# Designing a minibinder against a GCN5-related N-acetyltransferase

The target is a GCN5-related N-acetyltransferase from Nitratireductor.

Target sequence: MASDGRTTIFSEGGIEVSLAGINDANAVLAMQDLLFPGDPNSLTEGNFSEAIASEAATVLVARQDGETVGFCLLRDRGLRPWTGVDLIGVGPAAQGQGIGRILLQAACSQARRPVIRLFVRPDNERAQALYTGMGFRQTGSRKGNYDDGADAIIMMKWLGPRSFRRNRDNRA

Starting binder sequence: DVFARLLFLFVMSLSESQLKKIYKEFKEKDLTEDERNLLEVYEEGAGKSSLADLRMFVFVFGYFKPNGFDSDDD

Folding the sequences together gives this model.
């Protein structure tokens, strides 16, 4: 039964990723607040519904046994040639199961621009290795990106022109 | 957004030979480290690139060269 009306984008090892629906708001916002307190990219209770309906945003939810175990927020800004991964996170109890990889695979399939772009801390070697293994490559840095003054490593992956067409298919 | 829109329309009008010429010119210039890295992202990701991939790369590189790689909301 497709009880929530969700369409699975990607499924691996008991982990299912779908587009967020309105009933995902509480779980996503709680996980976001836990993992990314004070992040300016954060969704709010007031704008969650708009974000999941927006052509410029994609909210992905990972579930294991019906429980929300991770999420990803993608945003397209203007006509820029990249889709940004604004947030990607896995609940602490669910970490170490490859859910981050599964979420990012789904994100790459849903991204609407020819390039997908993310930021990562220089001291987060595990995430960097994951992204490199998925075909991302460092393309620069942003000075002082984080509140503690740390620079961000900018990483990108080529997705190509098919991303624009997939946007329609994935939003159905 | 005006720049990106006009650049996109221009790139969509280019022939295969024009795209190949522009791509060759991108590779012959003194590239910054960031520009070289973007070229590697494309070449690794596109594999056996199609004309469609090449056209889109000309758009992407043409966008990033004057705007930089860390410009987000600026």
């Amino acid at each position: 039964m497709a009880s929530d009306g969700r369409t699975t984008i990607f499924s691996e090892g008991g982990i299912e990723v779908s587009l967020a629906g309105i009933n995902d708001a509480n779980a996503v916002l709680a996980m976001q607040d836990l993992l990314f307190p004070g992040d300016p990219n954060s969704l709010t209770e007031g704008n969650f519904s708009e974000a999941i309906a927006s052509e410029a945003a994609t909210v992905l939810v990972a579930r294991q046994d019906g429980e929300t175990v991770g999420f990803c927020l993608l945003r397209d800004r203007g006509l820029r040639p990249w889709t940004g991964v604004d947030l990607i996170g896995v609940g602490p109890a669910a970490q170490g199961q490859g859910i981050g990889r599964i979420l990012l695979q789904a994100a790459c399939s849903q991204a609407r621009r020819p390039v997908i772009r993310l930021f990562v801390r220089p001291d987060n070697e595990r995430a960097q290795a994951l992204y490199t293994g998925m075909g991302f490559r460092q393309t620069g840095s942003r000075k002082g990106n984080y509140d503690d003054g740390a620079d961000a490593i900018i990483m990108m992956k080529w997705l190509g022109p098919r991303s624009f067409r997939r946007n329609r298919d994935n939003r159905a | 957004d005006v720049f990106a829109r006009l650049l996109f329309l221009f790139v969509m009008s280019l022939s295969e030979s024009q795209l190949k010429k522009i791509y060759k010119e991108f590779k012959e210039k003194d590239l910054t480290e960031d520009e070289r890295n973007l070229l590697e992202v494309y070449e690794e990701g596109a594999g056996k690139s199609s004309l469609a991939d090449l056209r889109m790369f000309v758009f992407v590189f043409g966008y990033f060269k004057p705007n930089g790689f860390d410009s987000d909301d600026d």

All structures and outcomes here are computed predictions, untested by experiment.

## 1. What do replacements at binder positions 40, 42, 63 and 69 do together?

The replacements are E to F at position 40, Y to M at 42, Y to P at 63 and F to N at 69. E40 forms a salt bridge with the target's R137, Y42 rests on its W158, Y63 lies against its R80, P81 and W82, and the F69 backbone hydrogen-bonds to its R117.

Predicted binding is far weaker, and the binder has no reliable placement. Proline may disrupt helix 4, but no single replacement can be blamed.

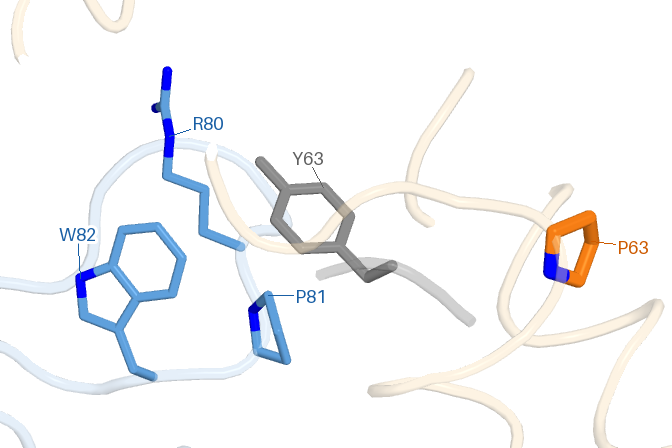
Y to P at position 63, overlaid on the earlier pose near R80, P81 and W82, with the old side chain gray, the new one orange and target residues blue. Throughout, dashed lines are the polar contacts of just the one model drawn; the text counts only contacts that most of the models share.

## 2. How does the binder fare with new side chains at 5, 42, 56 and 64?

This round changes R to F at position 5, Y to V at 42, M to I at 56 and F to V at 64. On the target, R5 touches L79, Y42 touches W158, M56 contacts P114, W158, P161 and F164, and F64 meets W82 and M156.

The variant is predicted to bind much worse, with no dependable pose. Valine and isoleucine have less reach than the residues they replace and may leave gaps.

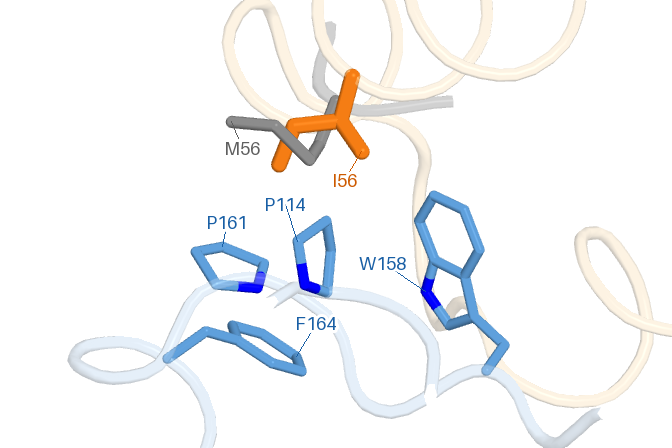
M to I at position 56, with target residues P114, W158, P161 and F164.

## 3. What does D to P at position 34 do?

D34, in the binder's helix 3, only grazes the target's T139 and G140.

The predicted effect is negative. Proline still brushes T139 and binder N37 gains a hydrogen bond to the target's Q138 backbone, but binder V60 loses the target's P81. The rigid ring may shift how the helices sit.

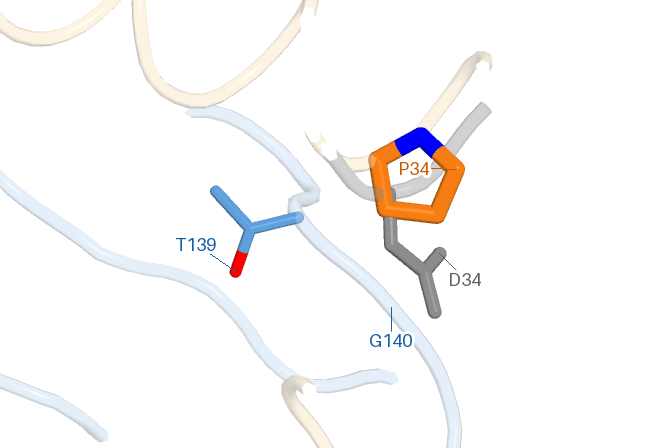
D to P at position 34, with target residues T139 and G140.

## 4. What follows from changing positions 34, 42, 44 and 53?

The replacements are D to S at position 34, Y to W at 42, E to D at 44 and D to Y at 53. Against the target, D34 skims T139 and G140, Y42 leans on W158, E44 pairs with the charge of R137, and D53 lightly touches W158, G160 and P161.

The modelled interaction gets much weaker, leaving the pose uncertain. Larger rings could crowd W158, or the shorter acid could miss R137.

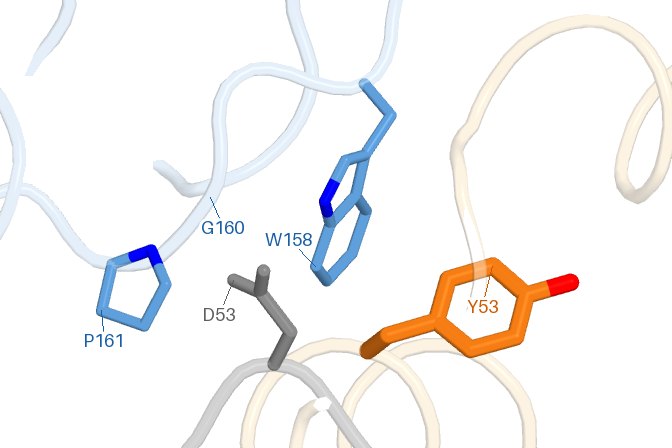
D to Y at position 53, with target residues W158, G160 and P161.

## 5. How does L to N at position 38 play out?

L38, in helix 3, makes only faint contact with the target's T139 and M156.

This replacement is predicted to diminish binding greatly, and no convincing pose emerges. Such light contacts hardly explain that. Leucine may support the binder's own fold, which polar asparagine would do poorly.

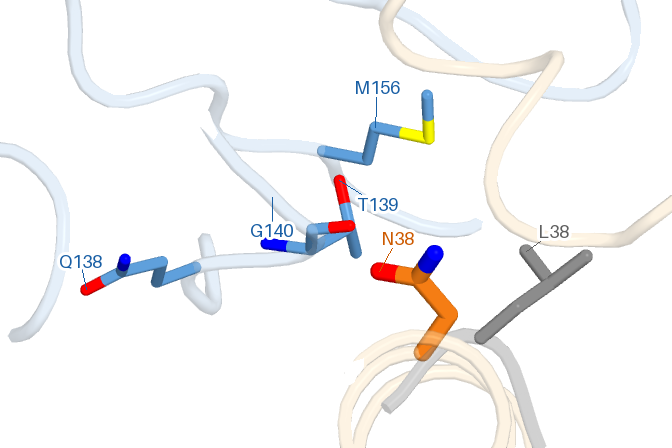
L to N at position 38, overlaid on the earlier pose near target residues Q138, T139, G140 and M156.

## 6. What happens with V to I at position 41?

V41, also in helix 3, nestles against the target's R137, M156, K157 and W158.

Predicted binding is weaker. Isoleucine keeps R137 and M156 but loses K157 and W158. Binder F64 also parts from the target's M156, and binder D1 from its G78 and L79. The extra carbon probably overfills a snug site.

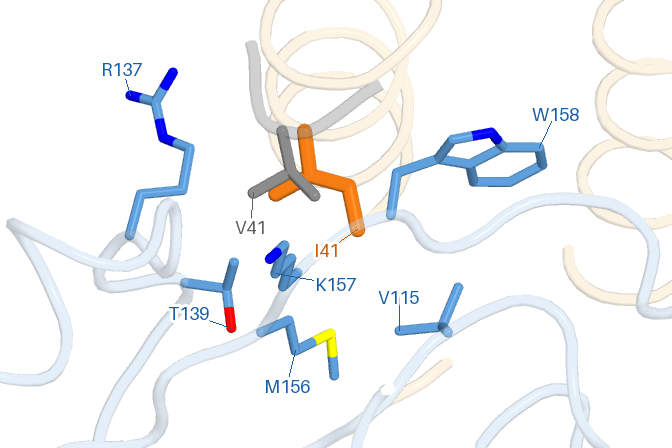
V to I at position 41, with target residues including R137, M156, K157 and W158.

## 7. What is the effect of A to H at position 52?

A52, in helix 4, just reaches the target's P161.

The variant is predicted to bind worse. Histidine sits more firmly on P161 and binder N37 hydrogen-bonds to the target's Q138 backbone, while binder D1 loses the target's G78. These shifts offer no clear explanation.

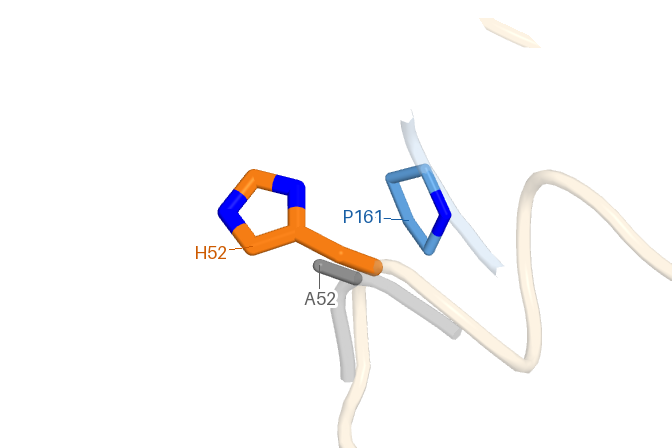
A to H at position 52, with target residue P161.

## 8. What comes of P to A at position 66?

P66, in helix 4, has no lasting contact with the target.

The predicted effect is positive, and this variant becomes the current lead. Alanine also stays clear of the target, and binder E40 loses its packing and salt bridge with the target's R137. The contacts do not explain the gain, but alanine restores a backbone NH and may steady the helix.

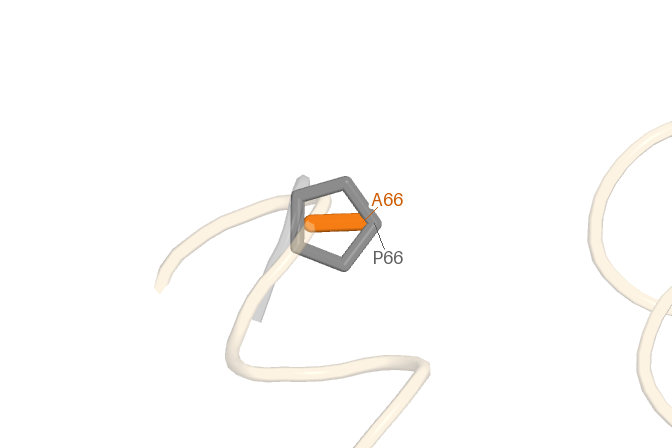
P to A at position 66, with no target residue close enough to draw.

## 9. How does the current lead respond to L to V at position 38?

L38 brushes the target's T139 and M156.

The modelled interaction gets weaker, and valine makes no consistent target contact. Together with the asparagine result, this suggests that the position needs leucine's length as well as its hydrophobic character.

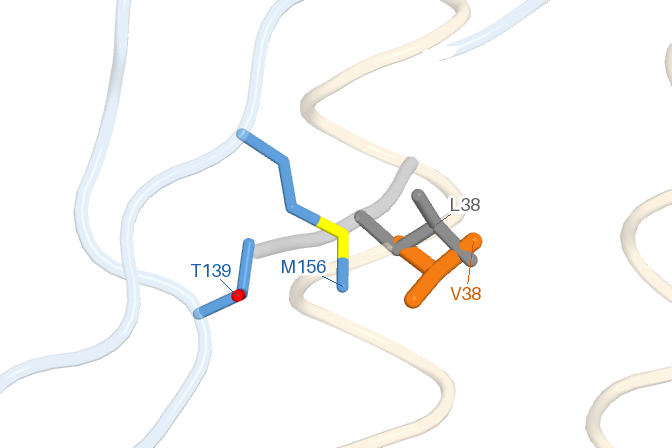
L to V at position 38, with target residues T139 and M156.

## 10. What do replacements at 4, 21, 39 and 46 add up to?

They are A to S at position 4, K to E at 21, L to F at 39 and A to S at 46. A4 rests on the target's L79 and A46 grazes its W158, while K21 and L39 make no steady contact.

Predicted binding is essentially unchanged, so the current lead stays. The serines keep the alanines' contacts, and E21 and F39 remain off the interface. These positions seem tolerant, though opposing effects could cancel.

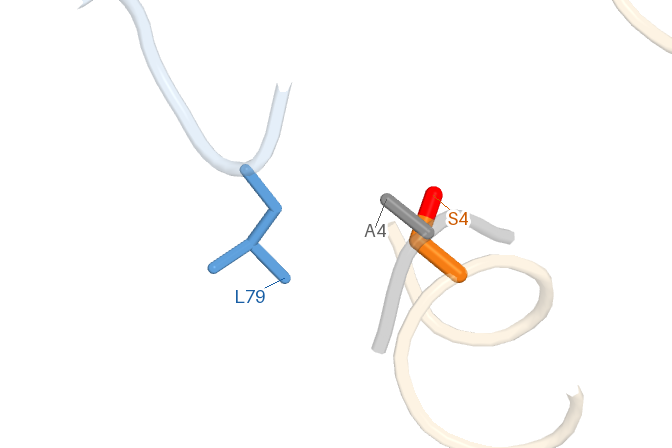
A to S at position 4, with target residue L79.

## 11. Where does E to L at position 40 take the design?

In the current lead, E40 of helix 3 no longer holds any target residue steadily.

The replacement is predicted to boost binding and is carried forward. L40 and binder N37 now lie against the target's R137, and binder Y63 gains packing on its R80. Leucine probably suits the nonpolar stem of R137, whose charged tip still pairs with binder E44.

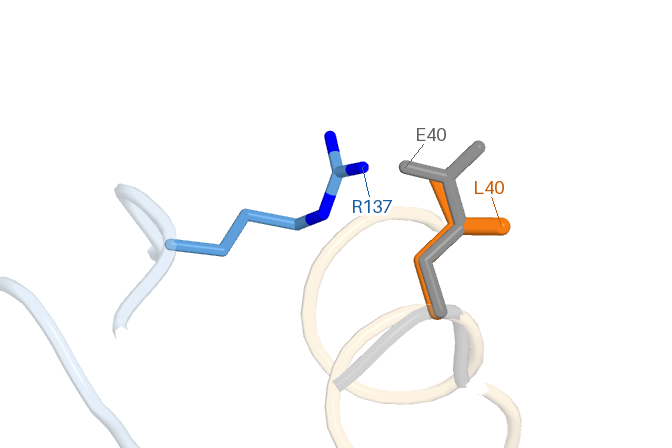
E to L at position 40, with target residue R137.

## 12. What happens when positions 52, 53, 63 and 70 change?

The round combines A to G at position 52, D to E at 53, Y to K at 63 and D to L at 70. On the target, A52 skims P161, D53 touches P161 and hydrogen-bonds to W158, Y63 lies on R80 and P81, and D70 holds R142 through packing and a backbone hydrogen bond.

Predicted binding is much weaker, with no trustworthy pose. Glycine may loosen helix 4, and gaining a lysine while losing an acid may be costly near the target's arginines.

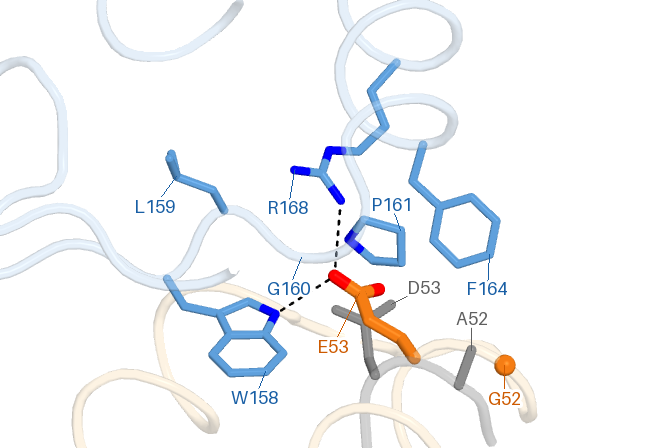
D to E at position 53 and A to G at 52, with target residues including W158, G160 and P161.

## 13. What results from changing positions 10, 59, 60 and 65?

The replacements are F to Y at position 10, F to W at 59, V to T at 60 and K to A at 65. F59 touches the target's P81, and V60 its P81, P114, V115 and W158. F10 and K65 lack steady contacts.

The variant is predicted to bind better and becomes the current lead. W59 spreads across the target's L79, R80, P81, P114 and F164, while T60 keeps only P81 and W158. Y10 and A65 stay off the interface. Binder F8 takes over from A4 on L79, and binder A52 and M56 settle onto the target's P161. Tryptophan's broad ring plausibly covers this largely nonpolar patch better, though its contribution is not isolated.

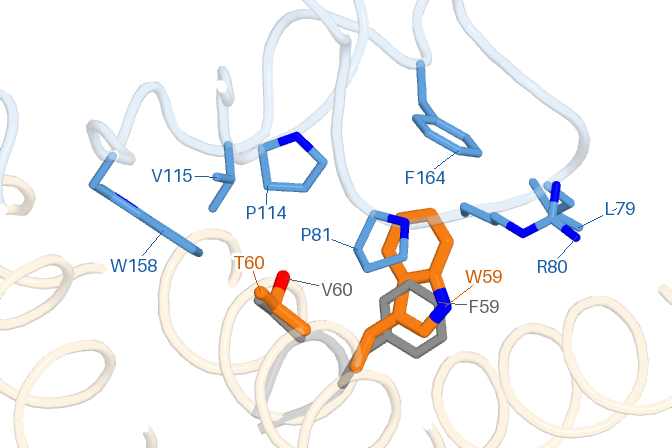
F to W at position 59 and V to T at 60, with target residues including L79, P81, P114, W158 and F164.

## 14. How do new residues at 46, 52, 53 and 64 fare?

This round tries A to I at position 46, A to S at 52, D to S at 53 and F to Y at 64. On the target, A46 grazes W158, A52 and D53 contact P161, D53 hydrogen-bonds to W158, and F64 sits against W82 and M156.

The predicted effect is strongly negative. I46, S52 and S53 preserve the earlier contacts, but Y64 loses its hold. Binder N37 also slips from the target's R137, and binder V41 from its M156. A hydroxyl in a nonpolar site is a plausible cause, but is not tested alone.

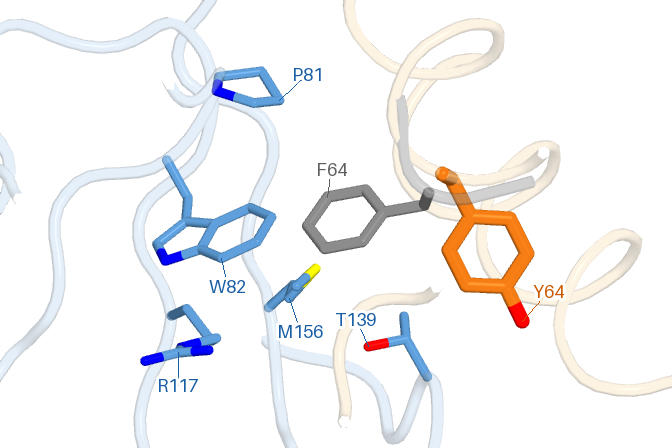
F to Y at position 64, with target residues including W82 and M156.

## 15. What does Y to F at position 63 change?

Y63, in helix 4, lies on the target's R80 and P81 and hydrogen-bonds to R80.

Predicted binding is about the same, and the current lead is kept. Phenylalanine gives up the hydrogen bond but keeps the packing and reaches the target's W82, while binder A4 regains the target's L79. The hydroxyl appears dispensable, perhaps offset by these contacts.

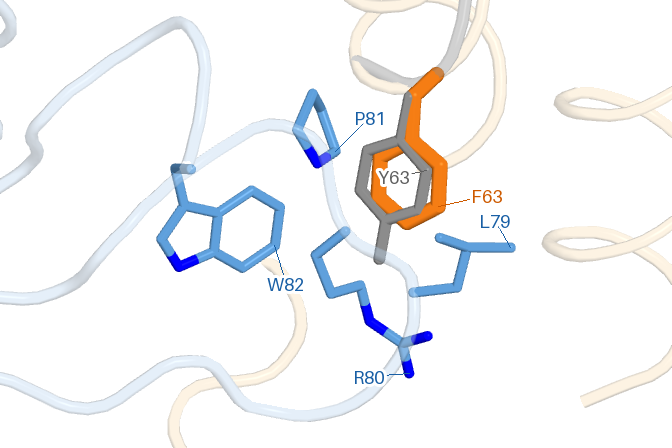
Y to F at position 63, with target residues L79, R80, P81 and W82.

## What does this target want from a binder?

The best design comes from round 13 and is predicted to bind far better than the start. It carries F to Y at position 10, E to L at 40, F to W at 59, V to T at 60, K to A at 65 and P to A at 66.

Final binder sequence: DVFARLLFLYVMSLSESQLKKIYKEFKEKDLTEDERNLLLVYEEGAGKSSLADLRMFVWTFGYFAANGFDSDDD

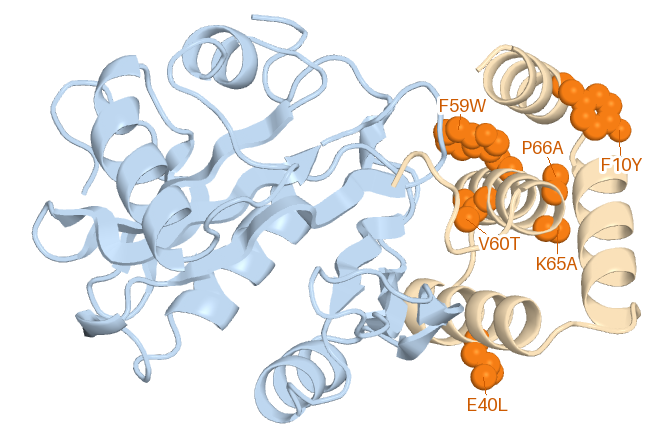
The final complex, with the target pale blue, the binder pale orange and side chains that differ from the start as orange spheres.

The predictions favor a largely nonpolar face around the target's W158, formed by binder V41, Y42, M56, F57 and T60, with a hydrogen bond from D53. Position 41 does better with compact valine than with isoleucine. Aromatic rings cover the neighboring target surface: W59 from L79 to P81 and across P114 and F164, Y or F at 63 on R80 and P81, and F64 on W82 and M156.

The target's R137 is best served in these models by leucine at binder position 40 and a salt bridge from E44. The binder's tail adds backbone hydrogen bonds to the target's R77, R117 and R142, and a salt bridge from D73 to the target's R80.

The predictions argue against proline at binder positions 34 and 66, a shorter or polar residue at 38, and histidine at 52. Changes to Y42, and departures from phenylalanine at 64 or an aromatic ring at 63, also look risky, although that evidence comes only from combined replacements.